A minibinder against a TonB-dependent receptor domain from Campylobacter showae

The starting design was a 76-residue minibinder that laid its beta strand alongside a strand of the target, a TonB-dependent receptor domain-containing protein from Campylobacter showae.

Target sequence: MSFFSRQNVFDKLILSQSYAYVNATIKKGDNAGKEVPYVSKHKFIFGADYEIVSDLHLFADYKFYSKKKDLNYDDISSRSIVDVGVSYKFKNGFGITGGVKNLFNKKYYDYQGKNSQTGIYEYSPANERNYYVEFKYTY

Starting binder sequence: QNEILELSEPKLKINQKIIKFLKKEIEEDDDDDDGKKPKKDDGKNVAHFKFIYKNPYDFYLFVKKFVKELEEIENQ

Predicted starting complex, target first:
């Protein structure tokens, strides 16, 4: 189940909202009736794009993922990730976008598992905060 | 009025020099010698370059180098 909405506010501000719900359960085996591991039930994306001046945009998005389970049915915590950026489009077809992914450097994991010999959890970290610049040219 | 005249020549030459610089930077930073070709979109060619840095100092160094290249292009 999913929902999407977009608003144009005073021709300078575009807001967007996206929501997805997934209810996945295991049908067979010892874990039948339990939720599928590594699946977040709720995903929300909020986006904003503001035209500061002509062809210059400041944008941000917020992504929320609800908690999920690992293979041992232990919680993988929910996360909220914020990205920000600035873009400028020149009239000659050249464009530059730059920004910061994971602005607040939220630590989150795509995978975690318990080592059966040591009892210690092992993790696969997702992307940390990073900085980028993109160049686009249409010719 | 003046907008139309400014689009005719100098900006295209600047864009070509900037694209040449960006192509060179991608090749120097790439362990694989596998460049991507531009994609067409609505009958136009599109060039797209993306540079990603985990260390903000390396990001600053790229920006500094890019600004220096722009200054050299404008002196031509």

All structures and binding effects described here were computed, and none was measured.

Binder residues Asn45, Ala47, Phe49, Phe51 and Tyr53 formed backbone hydrogen bonds with target residues Tyr139, Tyr137, Phe135, Val133 and Tyr131, respectively. Beside this ladder, the binder's second helix brought Asn15, Ile18, Ile19 and Leu22 against a target patch of Phe94, Phe135 and Tyr137. Its third helix set Pro56, Phe59, Phe62 and Phe66 along the target strand from Tyr131 to Phe135. Each mutant was made from, and compared with, the parent sequence, meaning the best design up to that point.

For F66H, the predicted binding verdict was strongly unfavorable. The binder's Phe66 had rested against target Phe135, and with histidine there, no reliable bound arrangement emerged. A smaller, more polar ring probably made a poor partner for this hydrophobic surface.

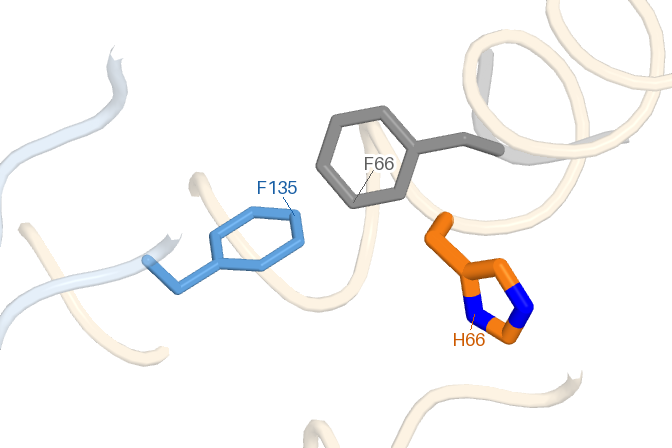
F66H is shown beside target Phe135, with the old side chain in gray, the new one in orange and the target in blue. In every panel, a dashed line is a polar contact in that particular model; a bond that most other predictions lack is treated as absent in the text.

With I18K in place, the binder was predicted to fall far short of the parent sequence. Its Ile18 had leaned on target Phe94, whereas the mutant could not be placed with confidence. The likely difficulty was a charge introduced where an aromatic face needed nonpolar cover.

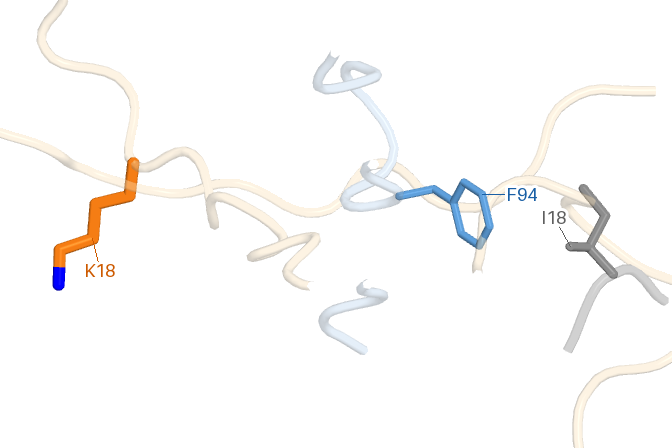
I18K is shown with target Phe94, the mutant laid onto the earlier design's pose.

The computation for A47I+F51W+F59S gave much weaker binding. In the parent sequence, Ala47 had paired with the backbone of target Tyr137, Phe51 had met target Val133 and Phe135, and Phe59 had spanned target Tyr131 to Val133. The mutant had no dependable pose. Crowding by tryptophan or a hollow left by serine could have been responsible, but the edits were not separated.

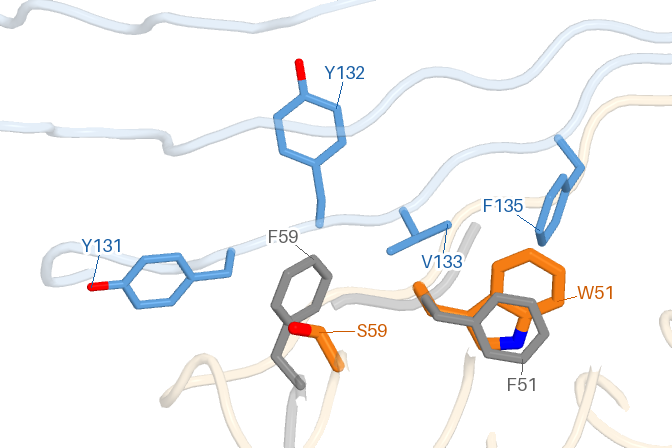
F51W+F59S is shown with target Tyr131, Tyr132, Val133 and Phe135.

The modelled interface after F59Y was plausibly as stable as before. Tyrosine kept the ring's contacts with target Tyr131, Tyr132 and Val133 and added a hydrogen bond to the backbone of Tyr132. That bond may only have repaid the cost of taking the hydroxyl out of water. The parent sequence kept Phe59.

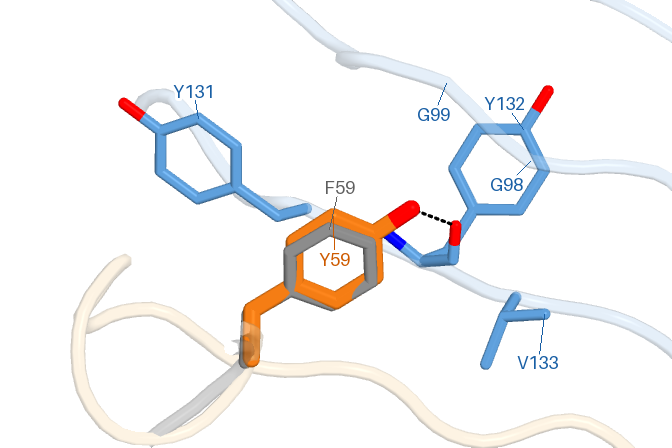
F59Y is shown with target Gly98, Gly99, Tyr131, Tyr132 and Val133.

When the binder was altered by P56R, its predicted grip on the target tightened. Arginine lay against target Tyr131, as proline had, so the gain involved no new partner. Its long chain and flat guanidinium group may have suited the aromatic ring better, or removing proline may have let the third helix settle differently. This mutant became the parent sequence.

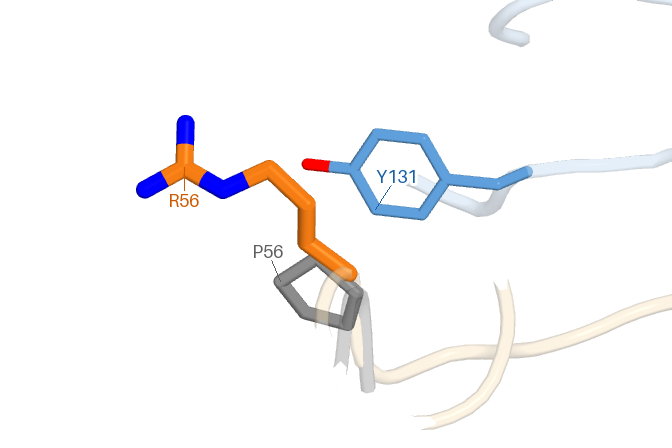
P56R is shown with target Tyr131.

The computed verdict on F49L was heavily unfavorable. The binder's Phe49 had both touched target Phe135 and paired with its backbone, and the mutant yielded no trustworthy complex. Leucine is also hydrophobic and offers the same backbone groups, which suggested that the size and flat shape of the ring mattered in the middle of the strand.

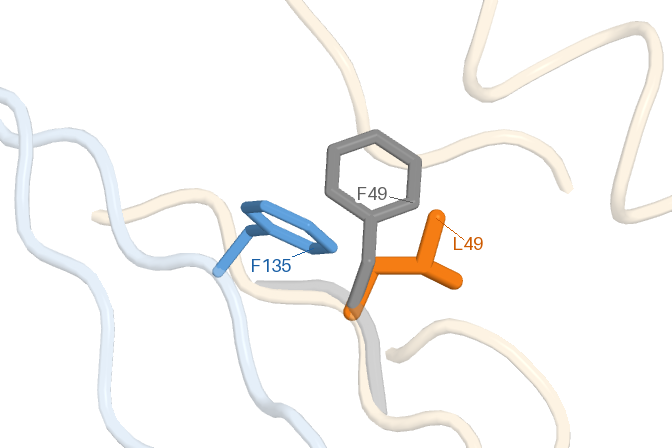
F49L is shown with target Phe135.

Carrying K44W, the binder appeared in the prediction to underperform the parent sequence. Lys44, in the loop leading into the binder's strand, had lain against target Thr138, while tryptophan found no lasting partner. A large ring left without a surface to cover may have been a liability in this loop.

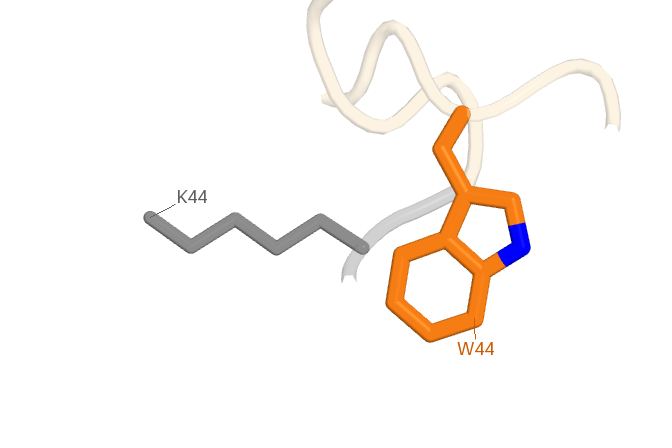
K44W is shown with the old binder laid onto the new pose and no target residue near enough to be drawn.

Binding computed for N45T was essentially unaltered. At this end of the binder's strand, threonine preserved the backbone hydrogen bonding to target Tyr139 but gave up asparagine's additional contact with that residue. The backbone pairing therefore seemed to be the more important part. The edit was not kept.

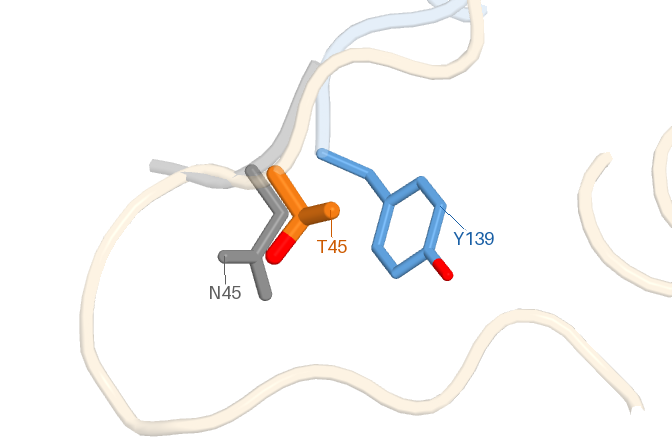
N45T is shown with target Tyr139.

After L22K, the interface was predicted to be far less stable. Leu22 had reached from the binder's second helix to target Phe135, and no convincing bound position was found with lysine. Because binder Phe49, Phe51, Phe62 and Phe66 gathered around the same target ring, the edit probably put a charge into a shared hydrophobic core.

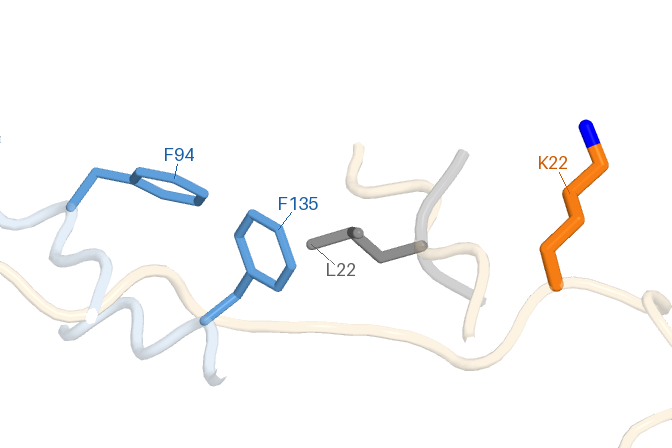
L22K is shown with target Phe94 and Phe135, the mutant laid onto the earlier design's pose.

Altering the binder by K44R left its modelled grip about as it was, and the parent sequence stood. Arginine lost lysine's contact with target Thr138 and made no steady replacement. That contact thus looked dispensable, and the earlier setback with tryptophan more likely reflected a bulky aromatic group standing in for a flexible, charged one.

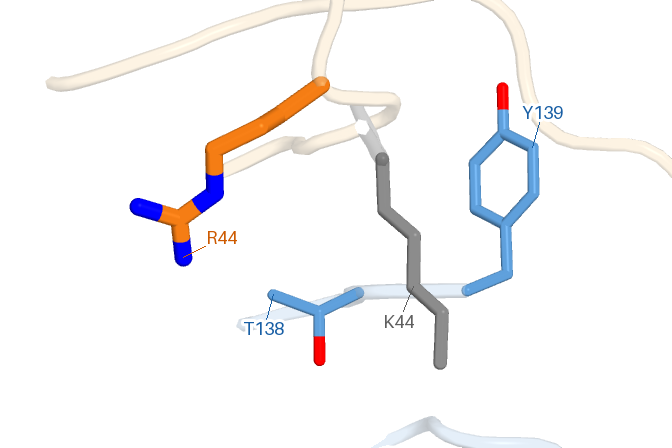
K44R is shown with target Thr138 and Tyr139.

For A47M, the predicted verdict was favorable. Alanine had contributed only backbone pairing with target Tyr137. Methionine retained this and extended from the binder's strand to lie against both Tyr137 and Tyr139 of the target. Its flexible, sulfur-containing chain plausibly covered aromatic surface that a methyl group could not reach. A47M joined P56R in the parent sequence.

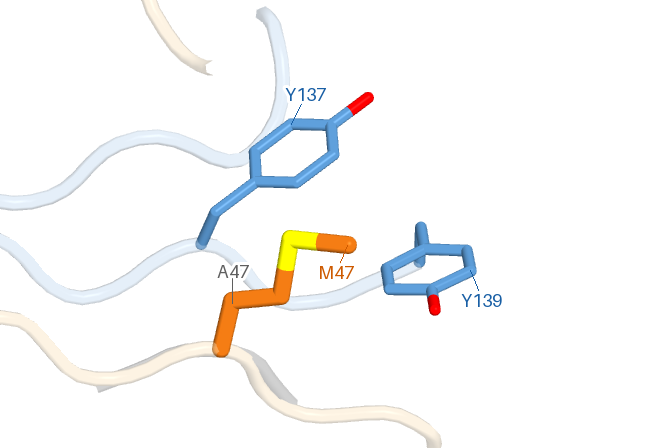
A47M is shown with target Tyr137 and Tyr139.

With I18F in place, the binder was expected to bind far less well than the parent sequence. Phenylalanine did not hold isoleucine's contact with target Phe94. Nearby, binder Asn15 lost its hydrogen bonds to target Asn92 and Tyr137, along with its close fit against the latter. A new contact between binder Val46 and target Thr138 did not compensate. The larger ring had probably unseated the second helix.

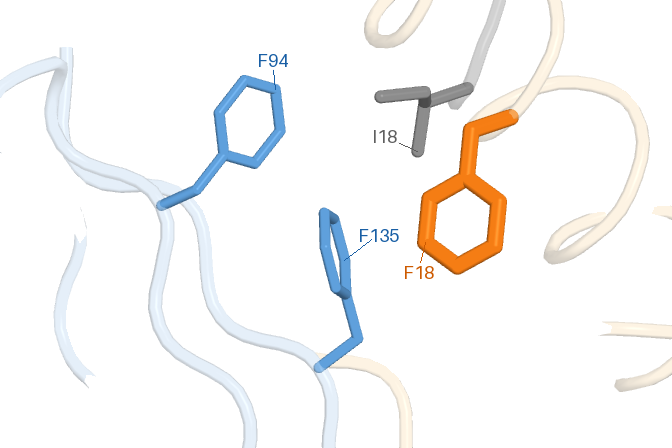
I18F is shown with target Phe94 and Phe135.

Calculation for N15K+R56M+F59Y indicated much weaker binding, with no credible docked structure. Binder Asn15 had hydrogen-bonded to target Asn92 and Tyr137, while Arg56 and Phe59 had both met target Tyr131. Since F59Y alone had been neutral in an earlier parent sequence, suspicion fell on the new charge near target Phe94 or the loss of arginine, although neither was isolated.

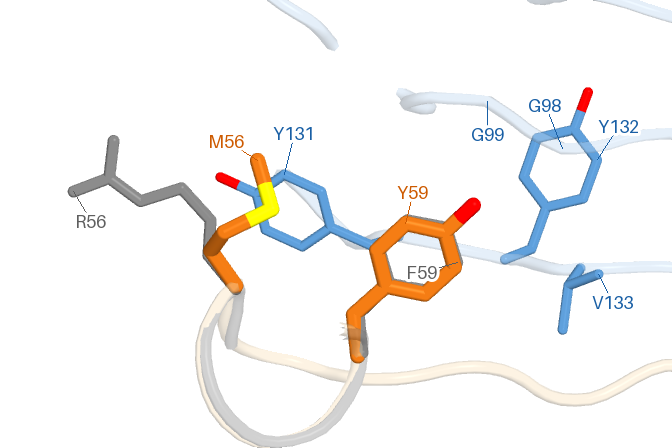
R56M+F59Y is shown with target Gly98, Gly99, Tyr131, Tyr132 and Val133.

The predicted interface after V46E was about as stable as before. In the current parent sequence, Val46 rested against target Lys136. Glutamate kept that contact, formed a salt bridge with the lysine and also reached target Thr138. Ion pairs compete with water, which may explain why this one brought no clear gain. The mutant was set aside.

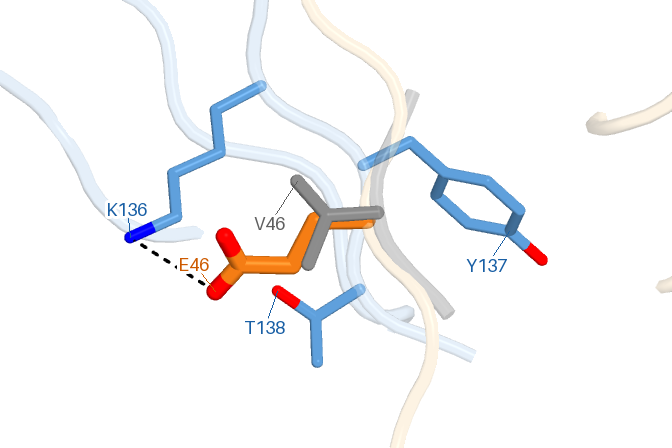
V46E is shown with target Lys136, Tyr137 and Thr138.

The binder was next altered by N15L+I18M+K50L, and its computed grip loosened greatly. Leu15 still met target Phe94 and Tyr137, Met18 still met Phe94, and Leu50 remained against target Tyr132 and Glu134. However, leucine could not supply the side-chain hydrogen bonds of Asn15, and binder Ile19 lost the contact it had by then with Phe94. A poorer fit of the second helix was a reasonable inference, though no single edit could be blamed.

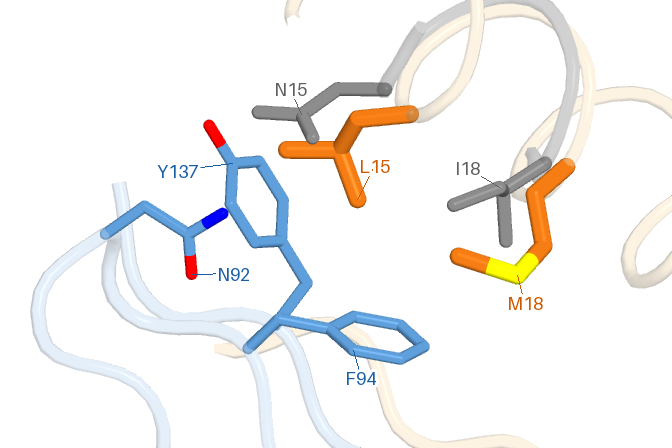
N15L+I18M is shown with target Asn92, Phe94 and Tyr137.

On H48T, the modelled binding verdict was neutral. His48, on the binder's strand, had touched and hydrogen-bonded to target Glu134. Threonine lost the bond but sat against both Glu134 and Lys136 of the target, suggesting that a small polar residue served about equally well beside these charges. Histidine was retained.

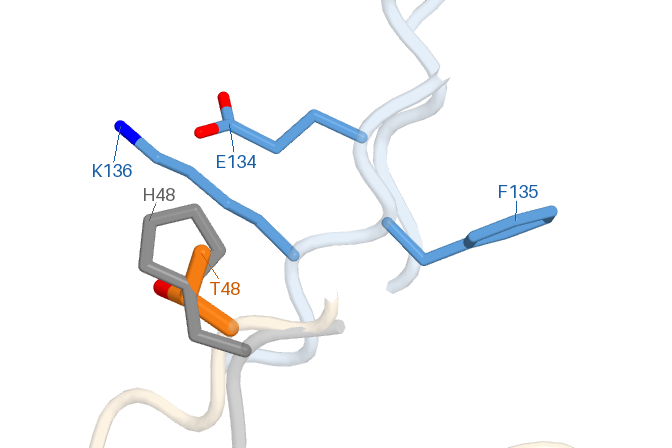
H48T is shown with target Glu134, Phe135 and Lys136.

With I4Q+V46E+N55S in place, the binder was predicted to outbind the parent sequence. Position 4, in its first helix, had no stable target contact before or after, and loop position 55 only grazed target Tyr131 as either residue. Where Val46 had rested on target Lys136, glutamate merely brushed the stretch from Lys136 to Tyr139, without the salt bridge seen earlier. Binder Asn15 also lost a hydrogen bond to target Asn92. These contacts did not explain the gain, and V46E alone had been neutral. All three edits passed into the parent sequence.

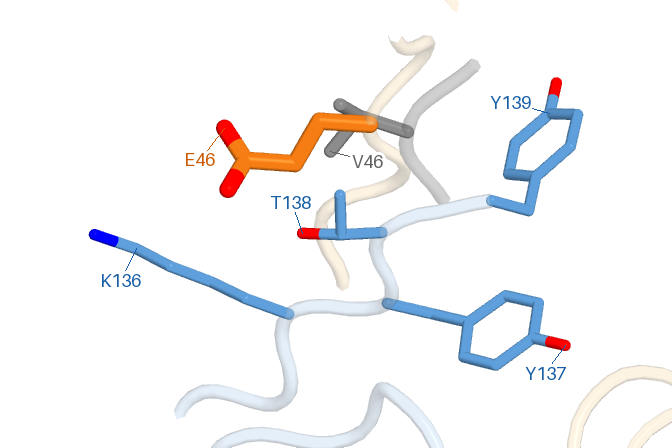
V46E is shown with target Lys136, Tyr137, Thr138 and Tyr139.

Computed in this new background, H48T again left binding about the same. Histidine had hydrogen-bonded to target Glu134 and leaned on target Lys136, whereas threonine simply lay against Glu134. The hydrogen bond once more seemed to add little, and the parent sequence was unchanged.

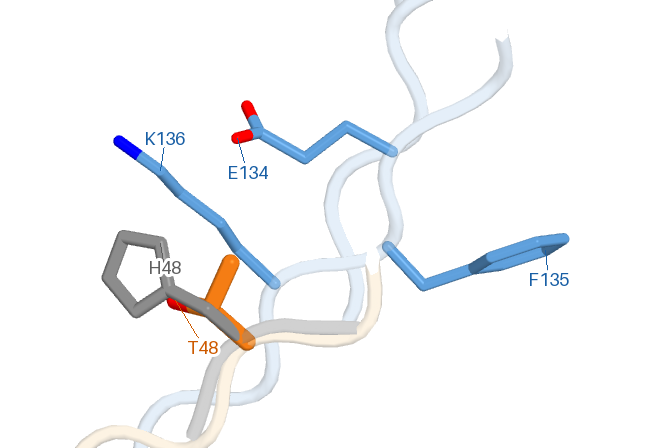
H48T is shown beside target Glu134, Phe135 and Lys136.

The modelled interface after E6G+I18L+R56A was plausibly less stable. Binder position 6 still had no steady target partner, Leu18 kept the contact with target Phe94, and Ala56 kept that with target Tyr131. Binder Asn15 even regained a hydrogen bond to target Asn92, so the contacts alone did not account for the decline. Glycine may have weakened the first helix, leucine may have fitted less well, or alanine may have covered less of the tyrosine. The mutant was not carried forward.

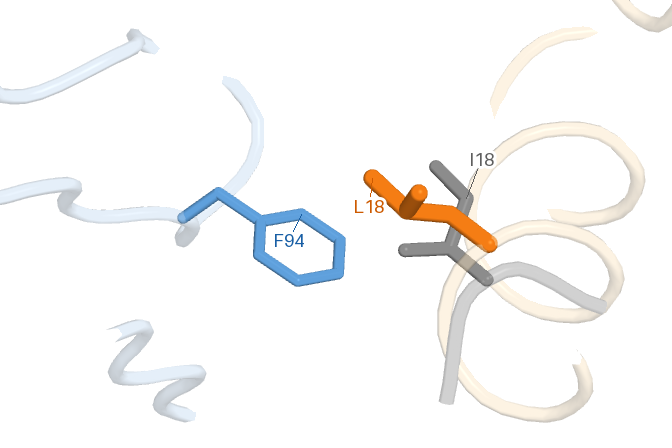
I18L is shown with target Phe94.

The best design overall carried I4Q+V46E+A47M+N55S+P56R. It was predicted to bind far better than the starting design, and its interface was modelled with confidence.

Final binder sequence: QNEQLELSEPKLKINQKIIKFLKKEIEEDDDDDDGKKPKKDDGKNEMHFKFIYKSRYDFYLFVKKFVKELEEIENQ

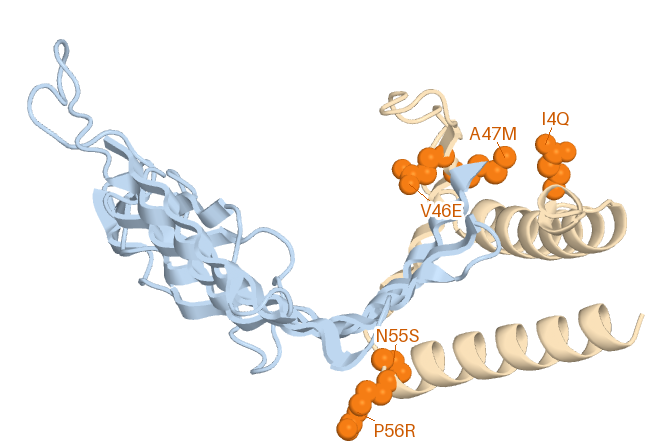
The whole final complex is shown with the target in pale blue, the binder in pale orange and the side chains that differ from the start as orange spheres.

Taken together, the predictions favored a binder that paired its strand with target Tyr131 to Tyr139 and enclosed target Val133 and Phe135 in hydrophobic side chains. Binder Leu22, Phe49 and Phe66, all against Phe135, were each sensitive to a single edit, and Phe51 and Phe62 completed that cluster. Position 59 accepted either phenylalanine or tyrosine. Near target Phe94, the favored design kept isoleucine at binder position 18 and a hydrogen-bonding asparagine at 15, although the latter was changed only in combinations.

The gains traceable to single edits lay at the tyrosines flanking this core, with methionine at binder position 47 by target Tyr139 and arginine at 56 by target Tyr131. Binder positions 44, 45, 46 and 48 tolerated the polar or charged replacements tried, but an added hydrogen bond or salt bridge did not by itself improve predicted binding. The predictions argued against lysine at 18 or 22, a polar ring at 66, a smaller aliphatic side chain at 49, and bulky aromatic rings at 18 or 44.